# A nanobody against a DUF1617 family protein

The target is a protein of the DUF1617 family, or possibly one domain of it. The site is a largely helical surface with an adjoining loop.

Target sequence: MVKMTNKEILEKVNVLGEISLRKLPVKVSYAIGKNISKVERELKHYNKERQKLIEEYCLKEDDGTLKITDGNYDIDPERLEYFNKEINELQEIEVEMNIHKFNIELLNGYEMSPGDLMCIDFMIEE

Starting nanobody: EVQLVESGGGLVQPGGSLRLSCAASGFIVSLYDTSWVRQAPGKGLEWIGRIGFKDSTAYNPSLKSLVTISRDNSKNTLYLQMNSLRAEDTATYYCARNDLVNDRMDYWGQGTTVTVSS

Co-folded model of the target and the binder:
């Protein structure tokens, strides 16, 4: 089991998406795909809770719909500090995931940046 | 890398319809909100609408009756359907990803140009 905050999961999903487009050994690509699926499930839950906060704090139009200016939700300026606090608390919640790991030796002969390796370290075993 | 590539622009007659596509790569489109934005010549950016969690949509109220946003998650692609086009709909149309942390549009496509002319 691997523990990550929602914020860490959001950071890793961007790199996992980029790495998934590379030609890698089939076992590595399979592990990446499985872990992307697990990350997707967690981010769906985060998105649901995030949307509830937006609906609570966003200014409303006369018809009750959420107010949006230039594509961004208009958070009530008198409540903005509270909104930011709740969003930060949501992002800091730790999640446990059963991560599909692979042996680092499968990457022998493949080019990986140190940054890429740091981002996928959570799914690597020796 | 995160990339968005718009296509489907061109010349169309007033009253016509057009469907634009936004091919996304480097991220899973179903996990993010993605917006369509346009810029008419000499004008500022105008937000058209967005699609997000469970394909929920929100639209600029002034454009809501003219446009429909959809996506095909199996192709990692978004669409903007535009109907009853008018000369003032002449613009460059962009898709942009909304960041899940701060909701800002962080990655933009190059745009596709739509010209509505007789």
């Amino acid at each position: 089991m691997v523990k990550m905050t929602n914020k860490e999961i959001l950071e890793k999903v961007n790199v996992l998406g980029e790495i998934s487009l590379r030609k890698l050994p089939v076992k590595v690509s399979y592990a990446i795909g499985k872990n992307i699926s697990k990350v997707e499930r967690e981010l769906k839950h985060y998105n649901k809770e995030r949307q509830k906060l937006i609906e609570e704090y966003c200014l409303k139009e006369d018809d009750g719909t959420l107010k949006i200016t230039d594509g961004n939700y208009d958070i009530d300026p008198e409540r903005l500090e509270y909104f930011n606090k709740e969003i930060n608390e949501l992002q800091e919640i730790e999640v446990e995931m059963n991560i599909h790991k692979f042996n680092i030796e499968l990457l022998n002969g493949y080019e990986m940046s140190p940054g890429d390796l740091m981002c996928i370290d959570f799914m690597i075993e020796e | 890398e995160v990339q968005l590539v718009e296509s489907g622009g061109g010349l169309v007659q007033p009253g016509g319809s057009l469907r634009l596509s936004c091919a996304a790569s480097g991220f899973i489109v179903s996990l993010y909100d993605t917006s369509w934005v346009r810029q008419a010549p000499g004008k500022g950016l105008e937000w058209i609408g967005r699609i997000g969690f469970k394909d929920s949509t929100a639209y600029n109220p002034s454009l809501k009756s003219l446009v429909t946003i959809s996506r095909d998650n199996s192709k990692n692609t978004l669409y903007l359907q535009m109907n009853s086009l008018r000369a003032e709909d002449t613009a460059t149309y962009y898709c942009a990803r909304n960041d899940l942390v701060n909701d800002r549009m962080d990655y933009w496509g190059q745009g596709t140009t739509v010209t509505v002319s007789s």

All structures and outcomes here are computed predictions, and none has been measured. Numbering is sequential along each chain, without an antibody scheme.

At the start, the binder's CDR1 lies against target Ile36, Glu40 and Leu43, while its CDR3 reaches target Leu10, Asn14, Tyr46 and Arg50. Binder Trp47, in the framework, rests on the target loop at Ile68, Asp70 and Gly71. Each mutant is made from and compared with the parent, the best design so far.

## G52L

Binder Gly52, in CDR2, makes no lasting contact with the target. If we introduce G52L, the prediction is looser binding.

The leucine only grazes target Gln51, and binder Leu100 loses its backbone hydrogen bond to target Arg50. The added bulk may shift the binder while giving little back. The parent stays.

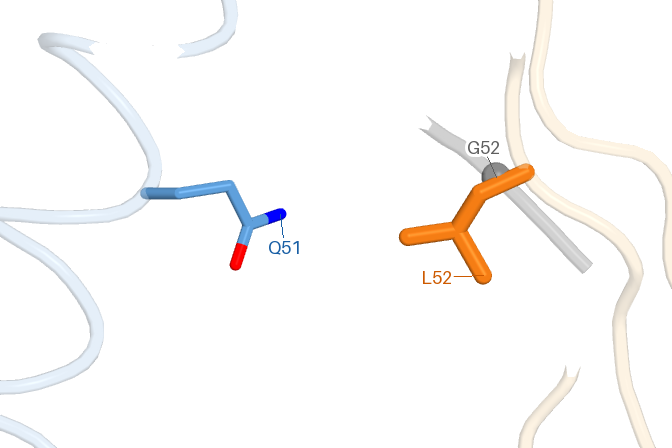
G52L beside target Gln51, with the old residue in gray, the new one in orange and the target in blue. The close-ups each come from a single predicted structure, whose polar contacts are dashed; a bond that most other predictions lack is treated as absent in the text.

## N102Y and D103P

In the binder's CDR3, Asn102 has no steady partner and Asp103 forms a salt bridge with target Arg50. The likely effect of N102Y with D103P is weaker predicted binding.

The mutant cannot be placed on the target with confidence, so no contacts explain the result. Proline removes a charge and restricts the backbone, but either substitution could be responsible. Neither is kept.

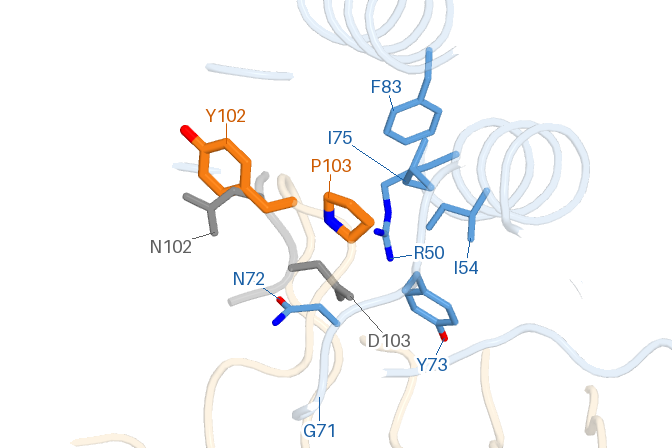
D103P and N102Y, with target residues including Arg50, Ile54, Tyr73 and Phe83.

## I28L, A58Y and N102Y

Binder Ile28, in CDR1, lies against target Ile36 and Glu40. Binder Ala58, in CDR2, just reaches target Ile68, and binder Asn102 is unengaged. With I28L, A58Y and N102Y, modelled binding is enhanced, and all three carry forward.

Tyr58 spreads across target Leu66, Ile68 and Tyr73, while Leu28 keeps only target Glu40 and Tyr102 brushes target Lys7. Covering the hydrophobic loop with a ring is a plausible source of the gain, though no substitution is isolated.

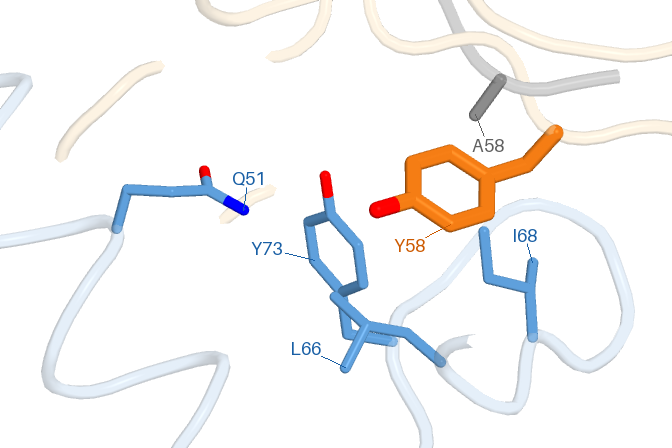
A58Y with target Gln51, Leu66, Ile68 and Tyr73.

## G52L alongside Tyr58

Binder Gly52 still has no steady contact. Against this parent, G52L is predicted to bind more strongly, and it is kept.

Leu52 lightly touches target Gln51 and Tyr73. Binder Lys54 gains a salt bridge to target Glu55, and binder Tyr58 reaches target Thr65. Since the same substitution hurts the starting design, its value probably depends on how the surrounding CDR2 sits.

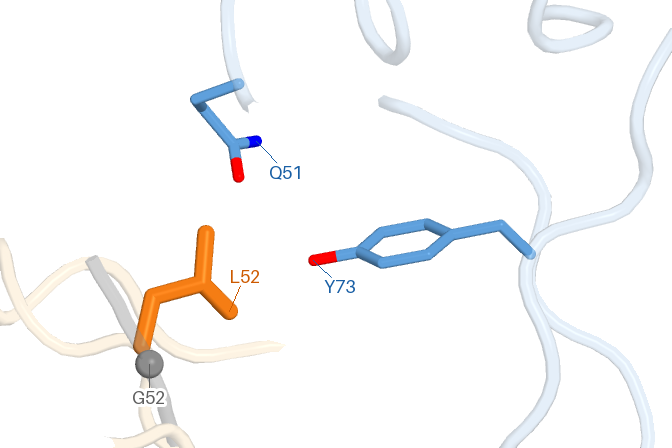
G52L with target Gln51 and Tyr73.

## F53W

Binder Phe53, in CDR2, lies along a target helix at Asn47, Lys48 and Gln51. If we introduce F53W, we expect looser binding.

Tryptophan keeps target Asn47 and Lys48 but leaves Gln51, and the recent contacts with target Glu55 and Thr65 disappear. The larger ring may displace CDR2 in this parent, which is retained.

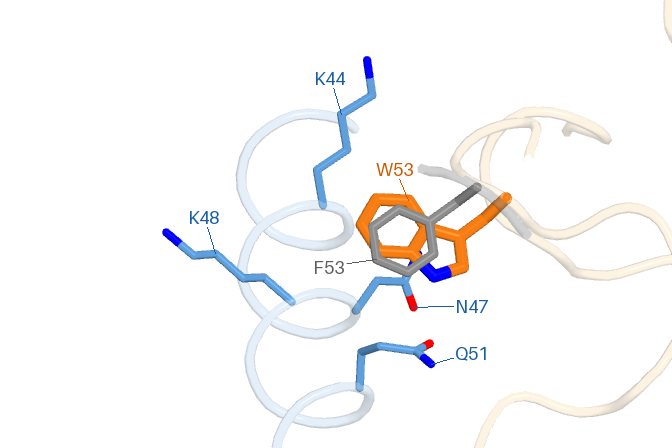
F53W with target Lys44, Asn47, Lys48 and Gln51.

## V29F, F53W and R104I

Binder Val29 in CDR1 and Arg104 in CDR3 lack steady contacts, while Phe53 meets target Asn47, Lys48 and Gln51. The predicted effect of V29F, F53W and R104I is stronger binding, making this the parent.

Trp53 again touches target Asn47 and Lys48, and neither Phe29 nor Ile104 engages the target. Binder Leu28 gains target Gly17 and Ile36, and a like-charge approach between binder Arg50 and target Arg50 disappears. Because F53W alone hurts, one or both companions seem to help indirectly, perhaps by reshaping the loops.

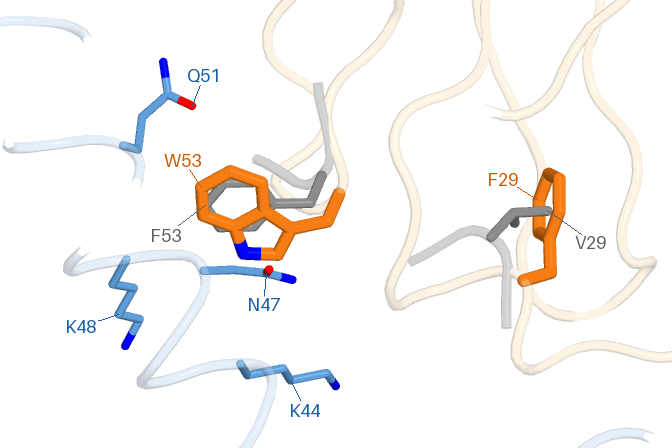
F53W and V29F with target Lys44, Asn47, Lys48 and Gln51.

## D33P, R50I and M105I

Binder Arg50, in CDR2, hydrogen-bonds to the backbone of target Gly71 and leans on target Tyr73. Binder Asp33 in CDR1 and Met105 in CDR3 skim target Tyr73 and Asp70, respectively. With D33P, R50I and M105I, computed binding is preserved, and the parent stays.

Ile50 and Ile105 make no steady contact, and Pro33 just reaches target Arg50. The bridge to target Glu55 goes, but binder Trp53 gains target Lys44 and binder Tyr102 gains target Phe83 and Asn84. Gains and losses may cancel.

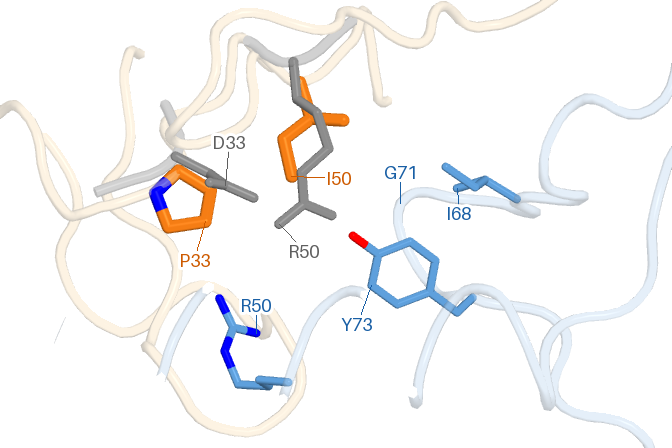
R50I and D33P with target Arg50, Ile68, Gly71 and Tyr73.

## R50M and R97Y

Binder Arg50 holds target Gly71 and Tyr73, and binder Arg97, in CDR3, hydrogen-bonds to target Asn14. Compared with the parent, R50M with R97Y is predicted to bind more weakly and is set aside.

Met50 rests on target Ile68 and Gly71, and Tyr97 scarcely meets Asn14. Losing both arginine hydrogen bonds may outweigh a new salt bridge from binder Asp33 to target Arg50.

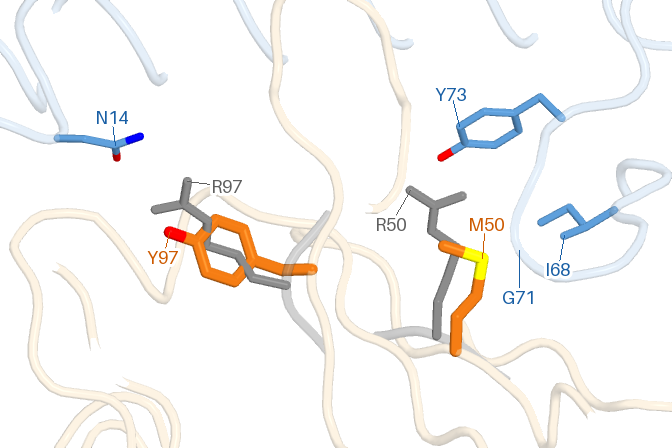
R50M and R97Y with target Asn14, Ile68, Gly71 and Tyr73.

## D103P

Binder Asp103 pairs with target Arg50 and touches target Tyr73. If we introduce D103P, predicted binding holds steady, so the parent is unchanged.

Proline instead lies against target Asn72 and makes a backbone hydrogen bond to it. This may compensate for the salt bridge, which appears replaceable here.

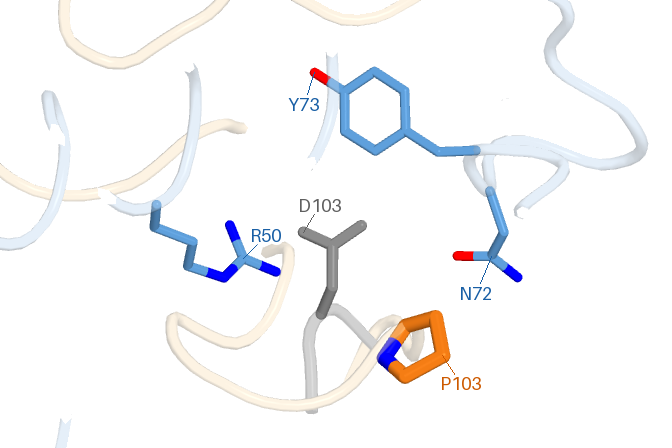
D103P with target Arg50, Asn72 and Tyr73.

## T34L and D55G

Neither binder Thr34 in CDR1 nor Asp55 in CDR2 has a steady target partner. The expected effect of T34L with D55G is stronger binding, and both carry forward.

The new residues are also unengaged. Binder Leu52 settles onto target Gln51 while binder Lys54 loses target Glu55, which hardly explains the gain. Altered internal packing or a more relaxed turn at the glycine might contribute.

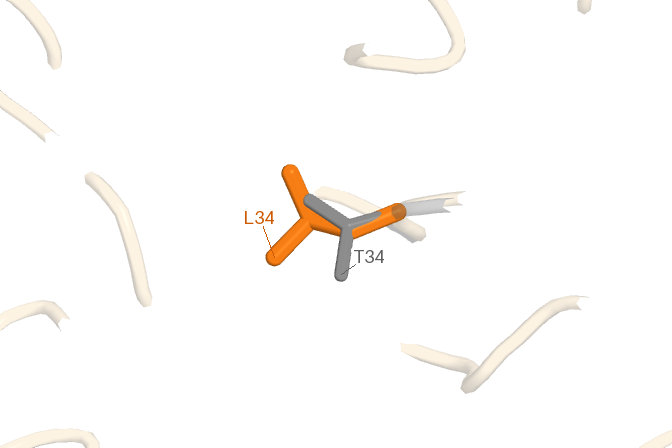
T34L, with no target residue near enough to draw.

## I104A

Binder Ile104, in CDR3, makes no lasting target contact. In mutant I104A, modelled binding is preserved.

Alanine makes none either, suggesting that the interface needs little from this side chain. The parent keeps isoleucine.

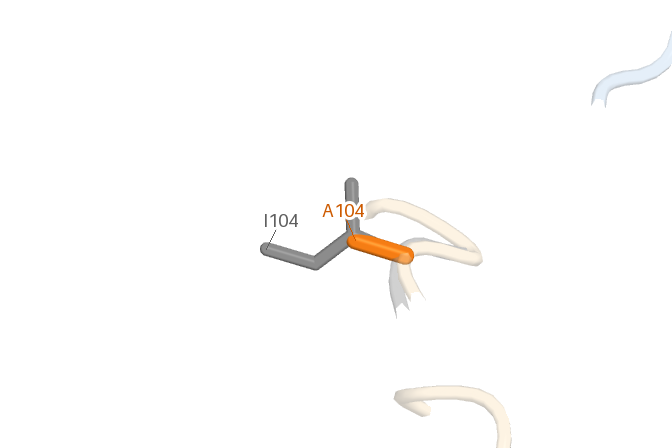
I104A, with no target residue close enough to appear.

## L52I and R97P

Binder Leu52 rests on target Gln51, and binder Arg97 bonds to target Asn14. Relative to the parent, L52I with R97P gives weaker predicted binding and is dropped.

Ile52 keeps the Gln51 contact, but Pro97 loses Asn14. Binder Lys64 gains a salt bridge to target Asp63. The missing hydrogen bond or a constrained CDR3 base is a plausible cause, although L52I may share the cost.

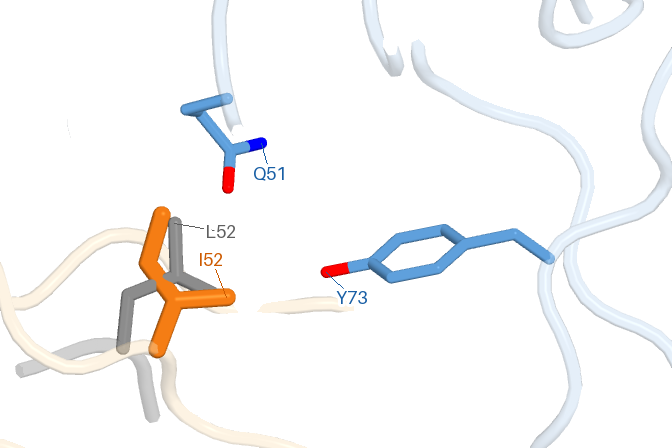
L52I with target Gln51 and Tyr73.

## D103W

Binder Asp103 still bridges to target Arg50 and touches target Tyr73. If we introduce D103W, the prediction is tighter binding, and this mutant becomes the parent.

Tryptophan nestles among target Arg50, Ile54, Tyr73 and Phe83. The backbones of binder Asp99 and Val101 gain hydrogen bonds to target Arg50, and binder Tyr102 reaches target Phe83. The indole probably buries a hydrophobic patch too broad for aspartate, while the backbone satisfies the arginine's polar end.

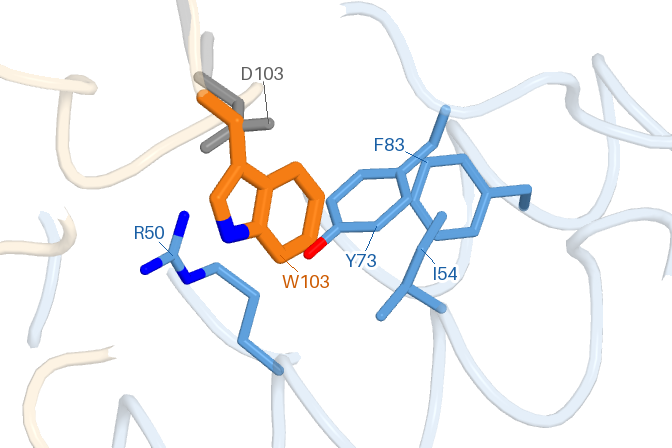
D103W with target Arg50, Ile54, Tyr73 and Phe83.

## Y58G, R97T and W103Q

Binder Tyr58 covers target Leu66 and Ile68, Arg97 bonds to target Asn14, and Trp103 fills the patch beside target Arg50. The likely effect of Y58G, R97T and W103Q is far weaker predicted binding. The parent stays.

Gly58 and Thr97 lose steady contact, and Gln103 retains only target Tyr73. Binder Asp99 and Val101 also release target Arg50. Weakening several anchors together probably accounts for the large drop, though their shares are unknown.

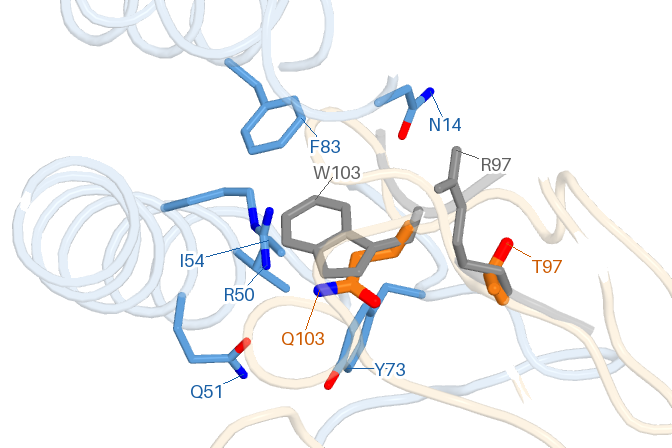
W103Q and R97T, with target residues including Asn14, Arg50, Ile54, Tyr73 and Phe83.

## V101Y and W103E

Binder Val101 touches target Gln91 and bonds through its backbone to target Arg50. Binder Trp103 contacts target Arg50, Ile54, Tyr73 and Phe83. With V101Y and W103E, computed binding is diminished, and neither is kept.

Tyr101 meets target Leu10 and Gln91 but lacks the backbone bond. Glu103 forms a salt bridge with target Arg50 and keeps Ile54 and Tyr73, yet both it and binder Tyr102 are off target Phe83. The charge pair apparently cannot repay the lost packing and hydrogen bonds.

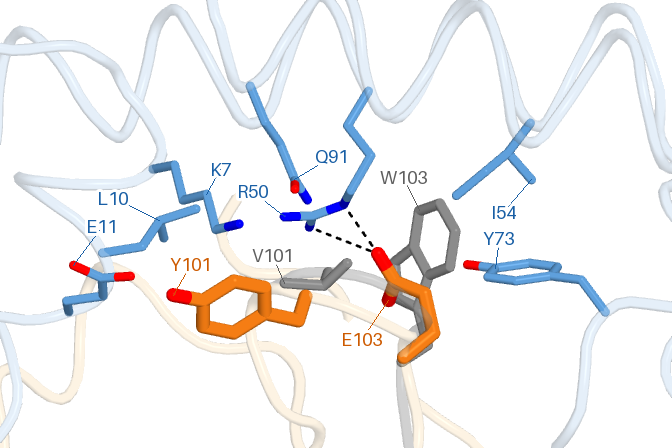
W103E and V101Y, with target residues including Leu10, Arg50, Ile54, Tyr73 and Gln91.

## Y32A and L100I

Binder Tyr32, in CDR1, only brushes target Val13 and Asn14. Binder Leu100 lies on target Leu10, with backbone hydrogen bonds to target Tyr46 and Arg50. Against the parent, Y32A with L100I is predicted to bind far more weakly and is discarded.

Ala32 has no steady contact. Ile100 keeps Leu10 but loses both bonds, and binder Asp99 and Val101 lose theirs to target Arg50. Isoleucine's branch near the backbone may distort CDR3, or Tyr32 may be needed to support that loop.

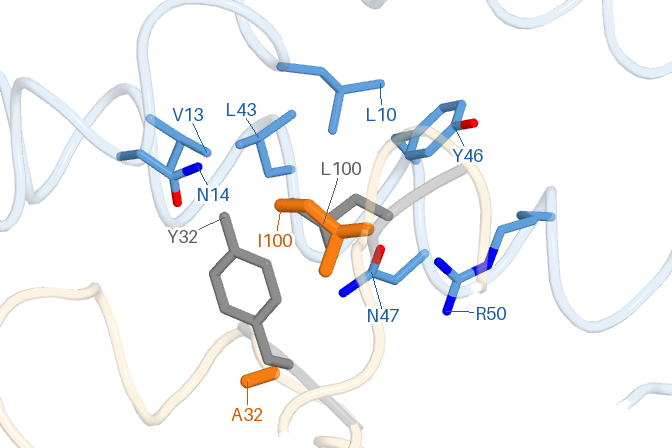
L100I and Y32A, with target residues including Leu10, Val13, Asn14, Tyr46 and Arg50.

## R97N and W103E

Binder Arg97 bonds to target Asn14, while binder Trp103 spans target Arg50, Ile54, Tyr73 and Phe83. If we introduce R97N and W103E, we expect looser binding, so the parent stands.

The shorter Asn97 loses Asn14. Glu103 again pairs with target Arg50, and again the Phe83 contacts and the backbone bonds from binder positions 99 and 101 vanish. The repetition suggests that tryptophan helps hold CDR3 in place, although R97N may also cost something.

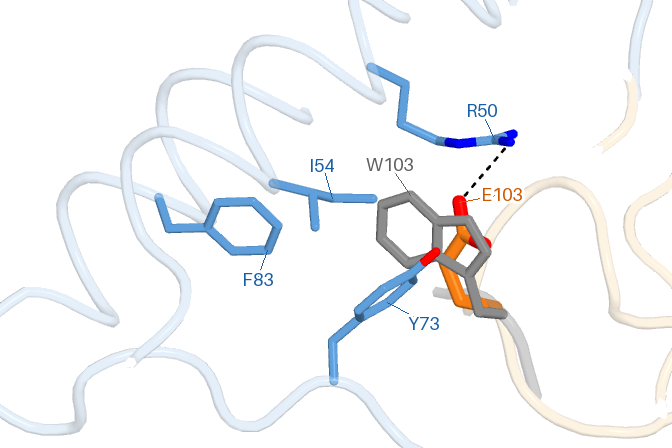
W103E with target Arg50, Ile54, Tyr73 and Phe83.

## Y58L

Binder Tyr58 sits on target Leu66 and Ile68. The predicted effect of Y58L is that binding gets neither stronger nor weaker, and tyrosine stays.

Leucine contacts target Ile68 and Tyr73, while binder Trp103 slips off target Phe83. Hydrophobic bulk at position 58 therefore seems sufficient, even without a ring.

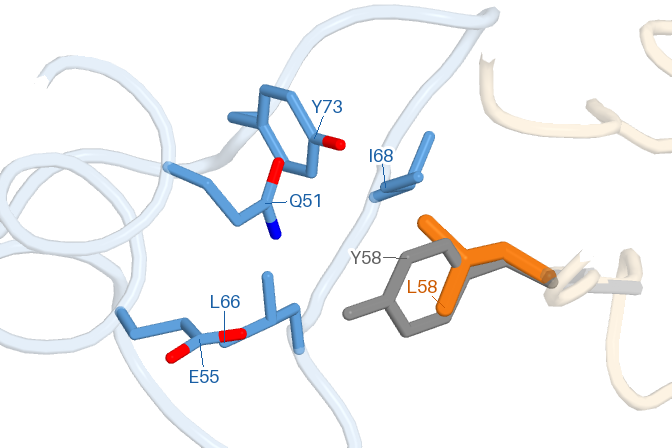
Y58L, with target residues including Leu66, Ile68 and Tyr73.

## The best design and what the target favors

The best design is the D103W mutant, predicted to bind far better than the start, with a confidently modelled interface. It carries I28L, V29F, T34L, G52L, F53W, D55G, A58Y, N102Y, D103W and R104I.

Final sequence: EVQLVESGGGLVQPGGSLRLSCAASGFLFSLYDLSWVRQAPGKGLEWIGRILWKGSTYYNPSLKSLVTISRDNSKNTLYLQMNSLRAEDTATYYCARNDLVYWIMDYWGQGTTVTVSS

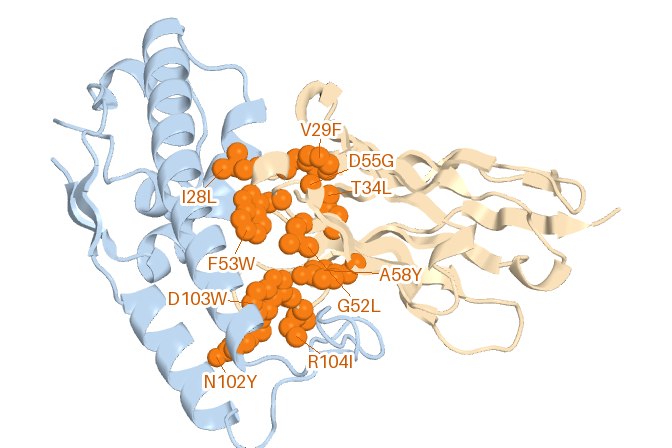
The final complex, with the target pale blue, the binder pale orange and side chains that differ from the start as orange spheres.

The predictions favor a CDR3 whose backbone at positions 99 to 101 hydrogen-bonds to target Arg50, with a large aromatic at 103 covering target Ile54, Tyr73 and Phe83. Tryptophan there is supported by a single substitution. Around it, binder Leu100 meets target Leu10, Tyr102 meets target Phe83, Asn84 and Ile87, and Arg97 supplies a long hydrogen-bond donor for target Asn14. Every mutant replacing Arg97 fares worse, though each has other changes.

On the target loop, the favored design places binder Trp47 and a bulky hydrophobic residue at 58, either tyrosine or leucine. Along the helices it uses binder Leu28, Leu31 and an aromatic at 53. Leucine at 52 and tryptophan at 53 depend on context, since each is unfavorable alone in an earlier parent.

The predictions disfavor combinations that trade binder Trp103 for glutamate or glutamine, strip several anchors at once, or disturb the CDR3 backbone bonds, as Y32A with L100I does.